# Reshaping a minibinder for an archaeal DUF2493 domain-containing protein

The target is a DUF2493 domain-containing protein from Archaea, and the binder is a 64-residue minibinder built from four helices.

Target sequence: MTEHTGQQTVESFGSQDLNKDGAIINLAIVGSSRFYDFEIFEKIIEEWVDKFGYPDLIIVGGASGVDYMAERWSDANIIPIAVFSEEWSDSTRSLVDRGRAEAPNTLTEKILKGATHILAIPSETSKWTRVIINEANKRKIPIEKHEV

Starting binder: SKRERVREYIESFIERNPPILEAIERAAAASPGAAEEVRRLRRAFYESPDYQEFRAGLRALDRQ

Structure prediction before any mutation:
Amino acid sequence: MTEHTGQQTVESFGSQDLNKDGAIINLAIVGSSRFYDFEIFEKIIEEWVDKFGYPDLIIVGGASGVDYMAERWSDANIIPIAVFSEEWSDSTRSLVDRGRAEAPNTLTEKILKGATHILAIPSETSKWTRVIINEANKRKIPIEKHEV
Amino acid sequence: SKRERVREYIESFIERNPPILEAIERAAAASPGAAEEVRRLRRAFYESPDYQEFRAGLRALDRQ
Repeated sequence: MTEHTGQQTVESFGSQDLNKDGAIINLAIVGSSRFYDFEIFEKIIEEWVDKFGYPDLIIVGGASGVDYMAERWSDANIIPIAVFSEEWSDSTRSLVDRGRAEAPNTLTEKILKGATHILAIPSETSKWTRVIINEANKRKIPIEKHEV
Repeated sequence: SKRERVREYIESFIERNPPILEAIERAAAASPGAAEEVRRLRRAFYESPDYQEFRAGLRALDRQ
């Protein structure tokens, strides 16, 4: 039994080494759900790509803002994307868990488990994105942060 | 520059690609009611030999 569509995508595309060079890039993108400046977003991710290379897979949580822009960017650049939107739309979890700091813990774990690299684009009011930043640092997952 | 070569490679593929990329774009713009259709279209495309060949070329170019 598959757990969820995002996880299936990570399992299918997150381990592909199409030219057999051993360098797989699964880029998780997290950030403000209220940030919609695609021109700035595009500059941020293109600078990331200049530094680290083109991702083989993009991972997002399926929220609005940064997540949405990442989804659009991945399609425009022909990169497969894992969207963990089921974690937000689970009625038993989203309604009960929205007011708790630990509500996206399964989402947090799935993203961190799938990612080789993280790009974080938090705003002043971002809370969960900063949880991701802290966890990535603790796990020593390469992370780039761009405040907006 | 490498960024320009990569962009040209992607644009050339988009220009010659089957209509499925346009269908993905249209379905994604119609969200949220189209989320399942978007996932289905993406899976069909990203599992295709055309994508696999394109992706191998992109990685080789990106690493020059």

All structures here are models, and whether each swap helps or hurts binding is a computed prediction that no experiment has checked.

The site on the target mixes several surfaces. Thr5, Gln8, Thr9 and Phe13 lie on its first helix, and Glu46 and Asp50 on another. A third helix carries Glu71, Arg72 and Asp75 and runs into a loop with Ile78 and Pro80. Loops holding Leu18, Asn19, Tyr54 and Asp56 complete the site. The starting binder meets it mainly with helices 1, 3 and 4. Each variant below alters the running best, which changes only when a variant is predicted to beat it.

## Ile10Val + Phe13Gln + Glu25Tyr

On binder helix 1, Ile10 packs against target Tyr54 and Phe13 against target Ile78. Glu25, on helix 2, has no steady contact. What happens if all three change, with a polar Gln replacing the aromatic Phe?

Computed binding goes down by a large margin, so the start remains the running best. The model no longer settles on a dependable pose, so new contacts can't be read. Losing a hydrophobic partner for Ile78 may contribute, but the three swaps can't be separated.

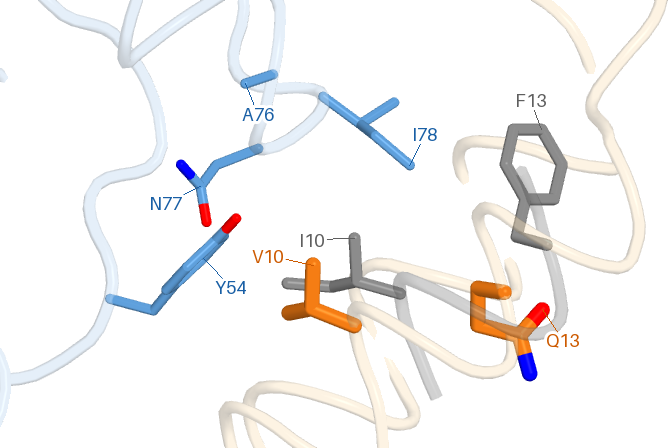
Ile10Val and Phe13Gln near target Tyr54, Ala76, Asn77 and Ile78, with the old side chains gray, the new ones orange and the target's residues blue. Dashes in these pictures mark polar contacts in a single prediction; some don't hold up in repeat predictions, and the text doesn't count them.

## Arg43Leu + Glu47Ser

Both positions are on binder helix 3. Arg43 only grazes target Thr5 and Gln8, while Glu47 lies against target Phe13. Would a greasy Leu and a small Ser suit this area better than two charged residues?

The pair is predicted to boost binding, and this variant becomes the running best. Leu43 now packs on Phe13, while Ser47 has little contact with it. Binder Arg59 also shifts its packing from Asp56 to Asn19. Leu meeting an aromatic ring is a likely benefit, though the two swaps were made together.

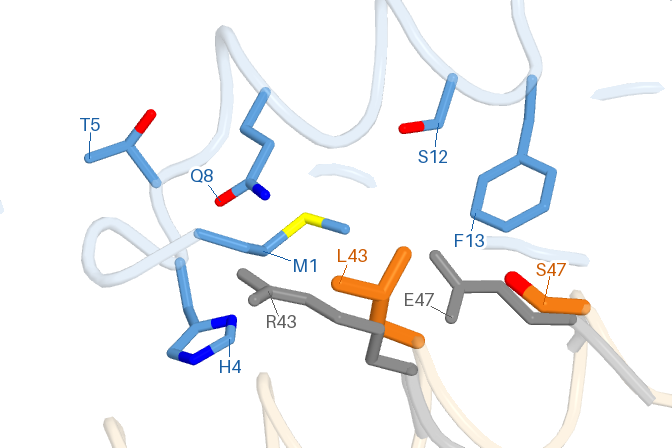
Arg43Leu and Glu47Ser near target Met1, His4, Thr5, Gln8, Ser12 and Phe13.

## Ile10Leu + Ile14Val

In the running best, Ile10 packs on target Tyr54 and Ile78, and Ile14 on Ile78. Both swaps stay hydrophobic. Does the exact shape matter?

These swaps are computed to be strongly unfavorable, and the running best stands. Leu10 packs on Asn77 and Ile78 but leaves Tyr54, and Val14 has only slight contact with Ile78. Val's smaller side chain probably fills less space there, but the share of each swap is unknown.

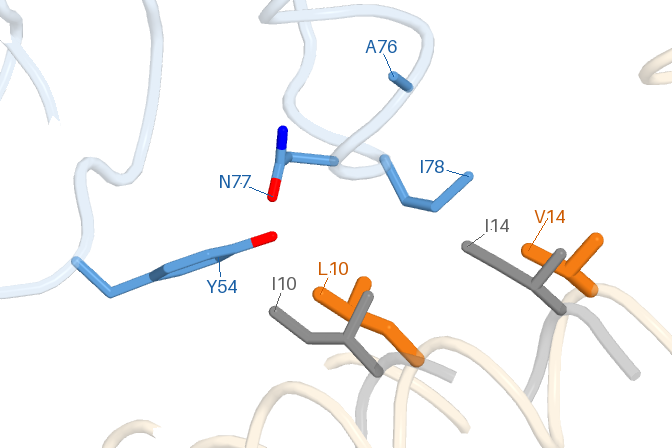
Ile10Leu and Ile14Val near target Tyr54, Ala76, Asn77 and Ile78.

## Arg42Lys

Arg42, on helix 3, forms salt bridges with target Glu71 and Asp75 and packs on Glu71 and Ile81. It also sits near Arg72, a like charge. Can Lys do the same job?

Computed binding is essentially unchanged, so the swap is not carried forward. Lys42 keeps the salt bridge with Asp75 but not the one with Glu71. Keeping a positive charge beside these acids may be what matters most.

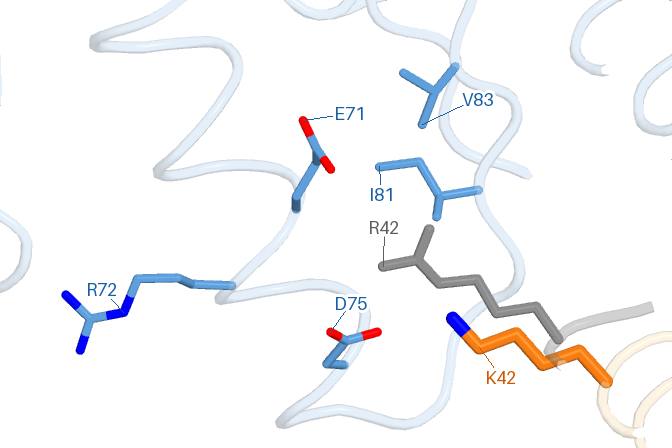
Arg42Lys near target Glu71, Arg72, Asp75, Ile81 and Val83.

## Arg3Lys + Ile10Val + Arg39Gln

Arg3 packs on target Asp50 and forms a salt bridge with it. Ile10 touches Tyr54 and Ile78. Arg39, on helix 3, packs on Thr5 and hydrogen-bonds to Ser85 and the backbone of His4. Do milder replacements hold these contacts?

The trio is predicted to diminish binding, and the running best stays. Lys3 has no steady contact, and Val10 keeps Ile78 but loses Tyr54. Gln39 does find partners: it packs on Thr5 and Val83 and hydrogen-bonds to Thr9 and the backbone of Ile81. Elsewhere, Tyr46 loses its hydrogen bond to the backbone of Ile79, and Arg55 its salt bridge with Asp56. The losses at 3 and 10 may outweigh the gains at 39, but the contacts can't settle it.

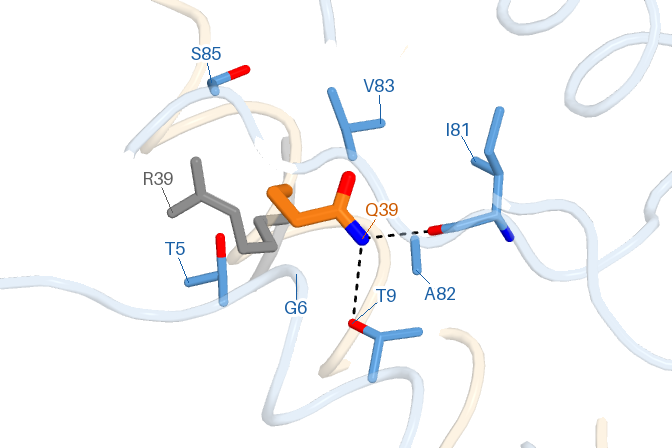
Arg39Gln near target Thr5, Gly6, Thr9, Ile81, Ala82, Val83 and Ser85.

## Arg63Phe

Near the end of helix 4, Arg63 packs on target Ile25, forms a salt bridge with Asp56 and hydrogen-bonds to the backbone of Tyr54. Could an aromatic ring take over?

Computed binding falls sharply, and Arg63 stays. Phe63 finds no steady contact. Arg7 gains a salt bridge with Glu46 and Arg59 packs on Asp21, while Tyr46 no longer packs on Ile78. Phe has no charge to offer Asp56, which probably hurts.

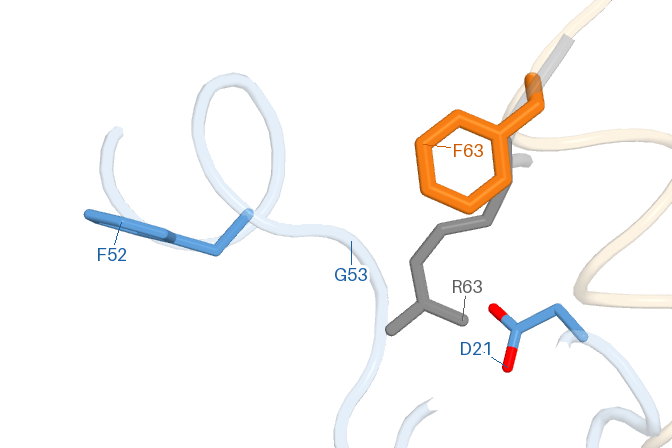
Arg63Phe near target Asp21, Phe52 and Gly53, with the old binder laid onto the new pose.

## Asp62Glu + Arg63Glu

Asp62 packs on target Gly53 and Tyr54 and hydrogen-bonds to the backbone of Tyr54. Its neighbor Arg63 has the contacts just described. What if both become Glu, lengthening one acid and reversing the other residue's charge?

The variant is predicted to bind less well, and the running best is kept. Glu62 has only marginal contact with Tyr54, and Glu63 has none that lasts. A negative charge at 63 can't pair with Asp56, a plausible part of the loss, though Glu62 may share the blame.

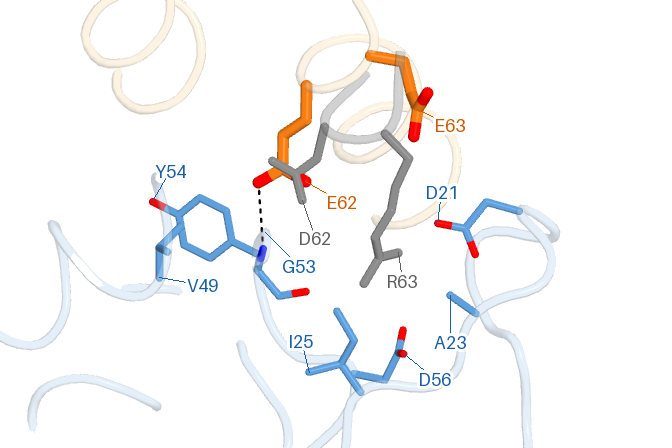
Arg63Glu and Asp62Glu near target Asp21, Ala23, Ile25, Val49, Gly53, Tyr54 and Asp56.

## Phe13Met

Phe13 packs on target Ile78. Does that contact need an aromatic ring, or will a long, flexible hydrophobic chain do?

The prediction barely moves, so Phe13 stays. Met13 also packs on Ile78. Arg7 gains a salt bridge with Glu46, and Arg55 loses the one with Asp56. Met is probably large and greasy enough to stand in for Phe.

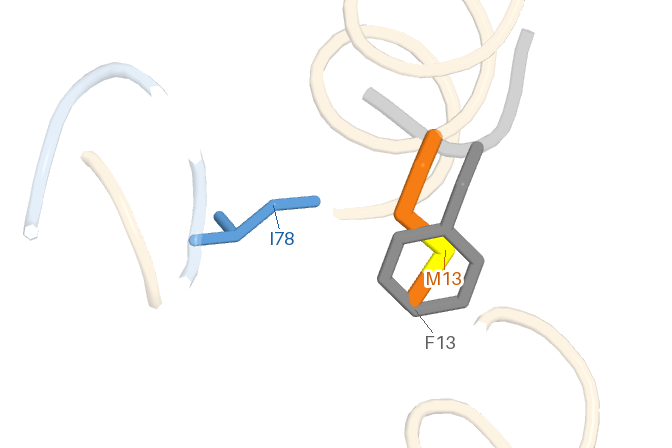
Phe13Met near target Ile78.

## Arg42His + Phe45Asp + Arg55Gln

Arg42 pairs with target Glu71 and Asp75, and Phe45 packs on Ile78. Arg55, on helix 4, packs on Leu18, forms a salt bridge with Asp56 and hydrogen-bonds to the backbone of Pro55. Can the interface absorb changes at all three?

It is computed to be much worse, and the running best is unchanged. No reliable pose emerges, so there are no new contacts to compare. Placing a charged Asp where Phe met Ile78 is a likely problem, but the combination hides each swap's effect.

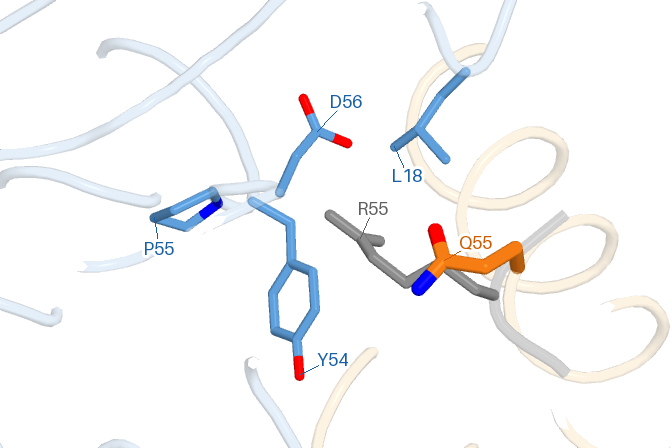
Arg55Gln near target Leu18, Tyr54, Pro55 and Asp56.

## Tyr51His + Gln52Val

On helix 4, Tyr51 packs on target Ile78 and Pro80 and hydrogen-bonds to the backbone of Ile78. Gln52 makes slight contact with Gln16 and Leu18. Would a smaller ring and a greasy neighbor serve as well?

A large drop in binding is predicted, and neither swap is carried forward. The modelled pose is again unreliable. His is smaller and more polar than Tyr, so it may cover Ile78 and Pro80 less well, but Val52 changed too.

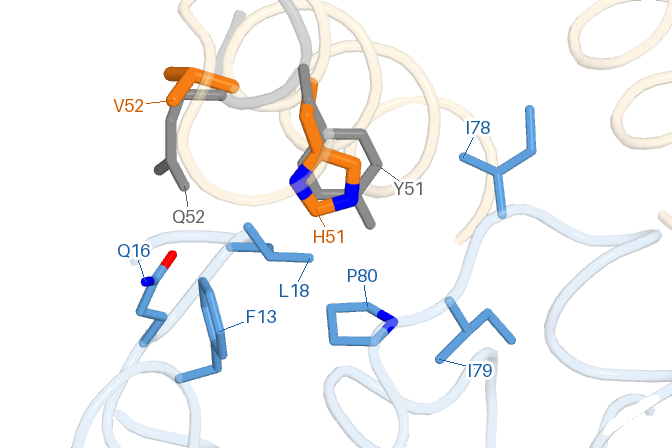
Tyr51His and Gln52Val near target Phe13, Gln16, Leu18, Ile78, Ile79 and Pro80.

## Arg39Phe

Arg39 packs on target Thr5 and hydrogen-bonds to Ser85 and the backbone of His4. Is a bare aromatic ring worth more here than those hydrogen bonds?

Computed binding goes up, and Phe39 joins the running best. It packs on Thr5 and Gln8. Elsewhere, Arg3 now packs on Glu46 and Glu36 on Thr2. The likely gain is broader nonpolar contact with the target's first helix.

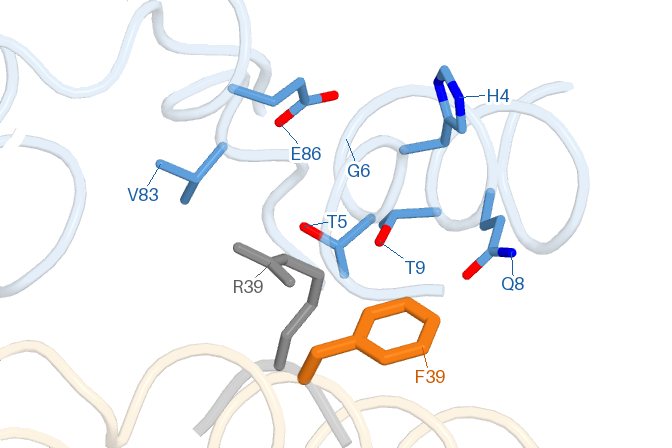
Arg39Phe near target His4, Thr5, Gly6, Gln8, Thr9, Val83 and Glu86.

## Arg55Trp

Arg55 now packs on target Leu18 and Tyr54, forms a salt bridge with Asp56, and hydrogen-bonds to Asn19 and the backbones of Tyr54 and Pro55. Can Trp's size replace so much polar contact?

The swap is computed to be unfavorable, and Arg55 remains. Trp55 packs on Leu18 and Asp56. Val6 gains packing on Tyr54, Arg59 a salt bridge with Asp56, and Asp62 a hydrogen bond to the backbone of Tyr54. Arg3 stops packing on Glu46, Tyr51 on Leu18, and Arg59 loses its hydrogen bond to the backbone of Leu18. Trp is uncharged and can't replace the salt bridge at 55, a probable cost.

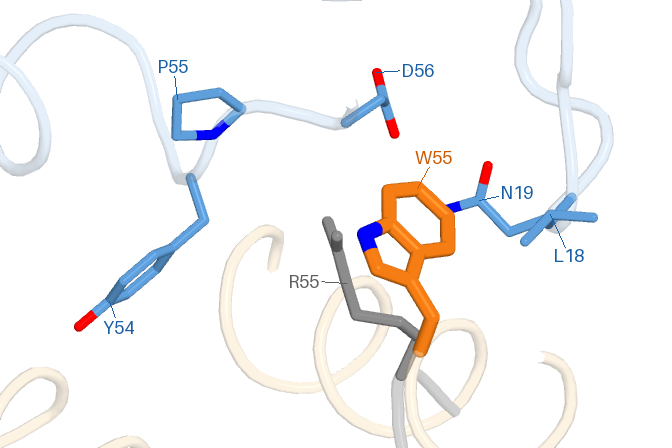
Arg55Trp near target Leu18, Asn19, Tyr54, Pro55 and Asp56.

## Arg59Asn

Arg59 packs on target Asn19 and Lys20 and hydrogen-bonds to the backbone of Leu18. Is a shorter, uncharged side chain enough?

Binding is predicted to weaken, so Arg59 is retained. Asn59 keeps the hydrogen bond and the contact with Asn19 but loses Lys20. Phe39 gains Thr9, while Glu36 loses Thr2 and Arg55 loses its packing on Tyr54. Asn's shorter reach is the simplest explanation.

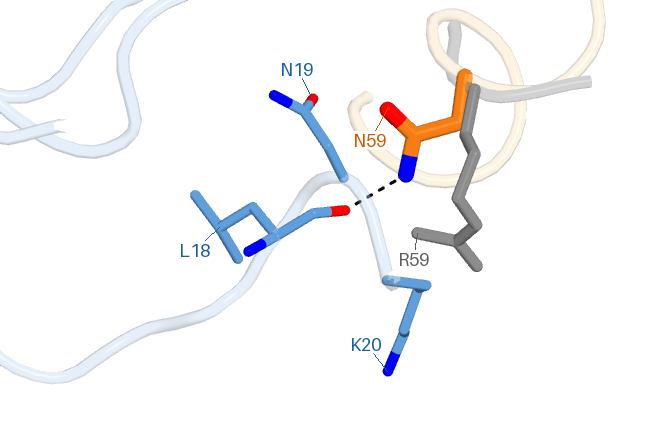
Arg59Asn near target Leu18, Asn19 and Lys20.

## Phe13Leu

Phe13 still packs on target Ile78. What does a smaller hydrophobic side chain do in its place?

This variant is computed to bind worse, and Phe13 stays. Leu13 has only faint contact with Ile78. Arg59 gains a salt bridge with Asp21 and Asp62 a hydrogen bond to the backbone of Tyr54, but Arg3 loses its packing on Glu46, Tyr51 on Leu18 and Phe54 on Ile78. Leu is probably too small to fill the space Phe occupies.

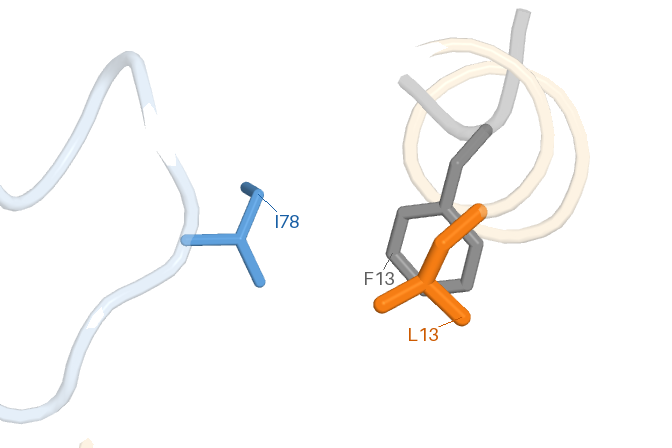
Phe13Leu near target Ile78.

## Glu8Arg + Ile14Lys + Pro19Ala

Glu8 on helix 1 and Pro19 on helix 2 have no steady target contact, while Ile14 packs on target Ile78. What happens when Ile14 gives way to a charged Lys, alongside the two other swaps?

The trio is predicted to improve binding and becomes the running best. Lys14 still packs on Ile78, adds Ala76 and hydrogen-bonds to its backbone. Arg8 and Ala19 remain without steady contact. Phe39 gains Thr9, while Arg55 loses its packing on Tyr54 and its salt bridge with Asp56. Lys can combine greasy contact with a polar one, which may help, but the other two swaps could contribute.

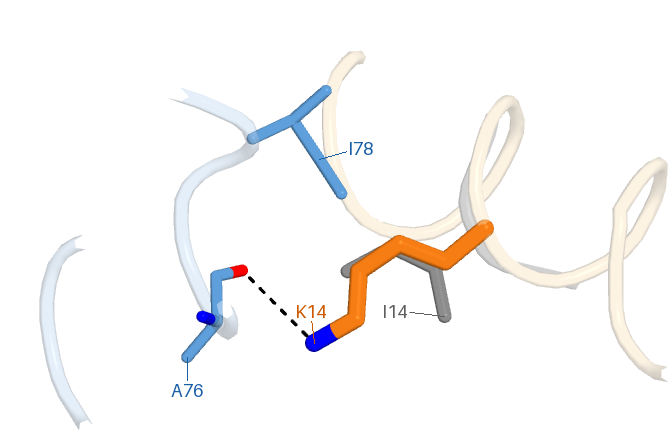
Ile14Lys near target Ala76 and Ile78.

## Arg5Leu + Lys14Ile + Phe39Arg

Arg5 has no steady target contact. Lys14 packs on target Ala76 and Ile78 and hydrogen-bonds to the backbone of Ala76. Phe39 packs on Thr5, Gln8 and Thr9. What if the last two return to their starting residues while Arg5 becomes Leu?

Computed binding drops steeply, and the running best holds. The binder's pose shifts. Ile14 keeps only Ile78, and neither Leu5 nor Arg39 has steady contact. Ile10 gains Ile78 and Arg59 a salt bridge with Asp21, but Arg59 loses Lys20 and its hydrogen bond to the backbone of Leu18, and Gln52 its hydrogen bond to Gln16. The lost nonpolar contact at 39 is one plausible factor among three swaps.

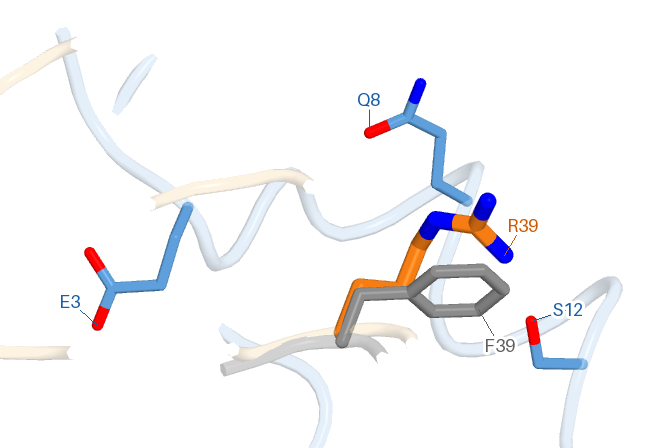
Phe39Arg near target Glu3, Gln8 and Ser12, with the old binder laid onto the new pose.

## Phe45Arg + Tyr46Asp + Phe54Met

Phe45 and Phe54 pack on target Ile78. Tyr46 packs on Phe13, Ile78, Ile79 and Pro80 and hydrogen-bonds to the backbone of Ile79. Can this aromatic cluster be broken up?

The variant is predicted to be far weaker, and all three aromatics stay. No trustworthy pose remains. Two charged side chains facing a hydrophobic patch are a likely cause, though Met54 can't be judged separately.

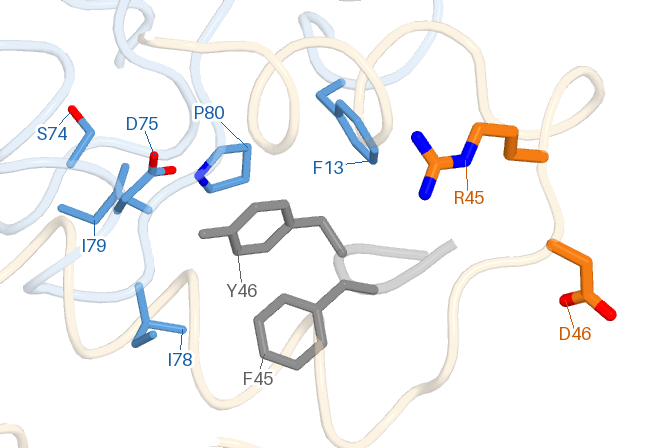
Tyr46Asp and Phe45Arg near target Phe13, Ser74, Asp75, Ile78, Ile79 and Pro80, with the variant laid onto the earlier design's pose.

## Leu58Ile + Arg63Lys

Leu58 packs on target Tyr54, and Arg63 now hydrogen-bonds to the backbone of Asn19. Are these two conservative swaps harmless?

They are computed to be unfavorable together, so neither is kept. Ile58 still packs on Tyr54, but Lys63 has no steady contact. Lys14 also loses Ala76, and Arg59 its hydrogen bond to the backbone of Leu18. The contacts point toward 63 more than 58, without proving it.

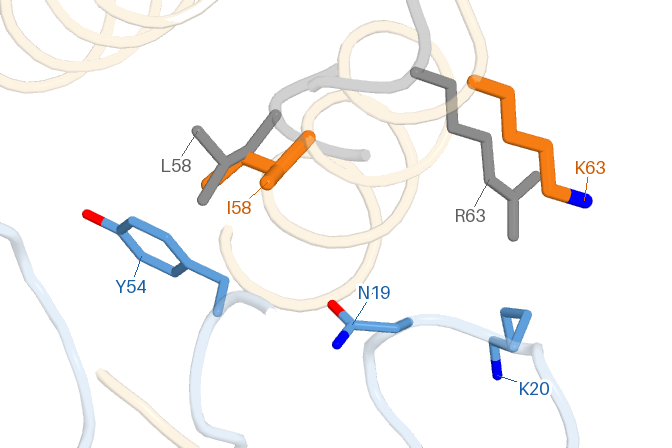
Arg63Lys and Leu58Ile near target Asn19, Lys20 and Tyr54.

## Lys14Phe

Lys14 packs on target Ala76 and Ile78 and hydrogen-bonds to the backbone of Ala76. Would an aromatic ring do better beside Ile78?

Binding is predicted to decline, so Lys14 stays. Phe14 packs on the same two residues without the hydrogen bond. Ile10 gains Ile78 and Arg55 a salt bridge with Asp56, while Leu21 loses Ile78, Phe39 loses Thr9 and Gln52 its hydrogen bond to Gln16. Phe's nonpolar side chain can't replace the polar contact, a likely reason.

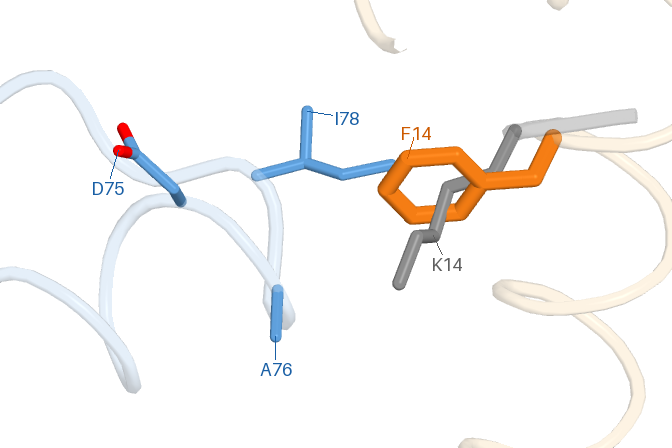
Lys14Phe near target Asp75, Ala76 and Ile78.

## The overall best

The best design carries Glu8Arg, Ile14Lys, Pro19Ala, Arg39Phe, Arg43Leu and Glu47Ser, and is predicted to bind far better than the start.

Final binder: SKRERVRRYIESFKERNPAILEAIERAAAASPGAAEEVFRLRLAFYSSPDYQEFRAGLRALDRQ

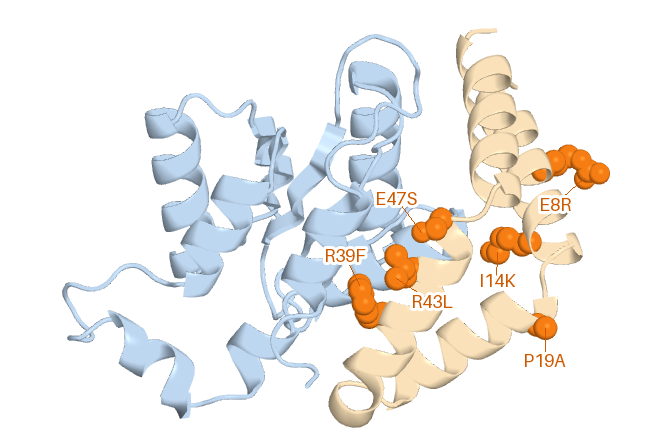
The whole final complex, with the target pale blue, the binder pale orange and the side chains that differ from the start shown as orange spheres.

## What this target wants from a binder

The predictions favor a hydrophobic core around target Ile78. Position 13 wants a large hydrophobic side chain: Phe and Met score alike, and Leu does worse. Aromatics at 45, 46, 51 and 54 belong to the same core. Polar or charged replacements at 45, 46 and 51 appear only in failed combinations, so avoiding them is sensible but not proven residue by residue.

At the edge of that core, position 14 favors Lys over Phe. Its advantage over Ile is likely but was never isolated. Against the target's first helix, Phe at 39 is favored over Arg, and Leu at 43 looks useful beside target Phe13, though it arrived with Ser47.

Around the core, charge matters. Position 42 wants a positive side chain, Arg or Lys, facing Glu71 and Asp75. Arg is the best choice tested at 55, 59 and 63, near the Leu18–Asn19 and Tyr54–Asp56 loops: Trp at 55, Asn at 59 and Phe at 63 each lower predicted binding on their own. Arg3 faces Glu46 and Asp50, and Asp62 sits by Tyr54; keeping both is prudent, since their replacements were tested only in groups. The same caution covers Ile10 and Leu58, where even close hydrophobic relatives appear only in losing combinations.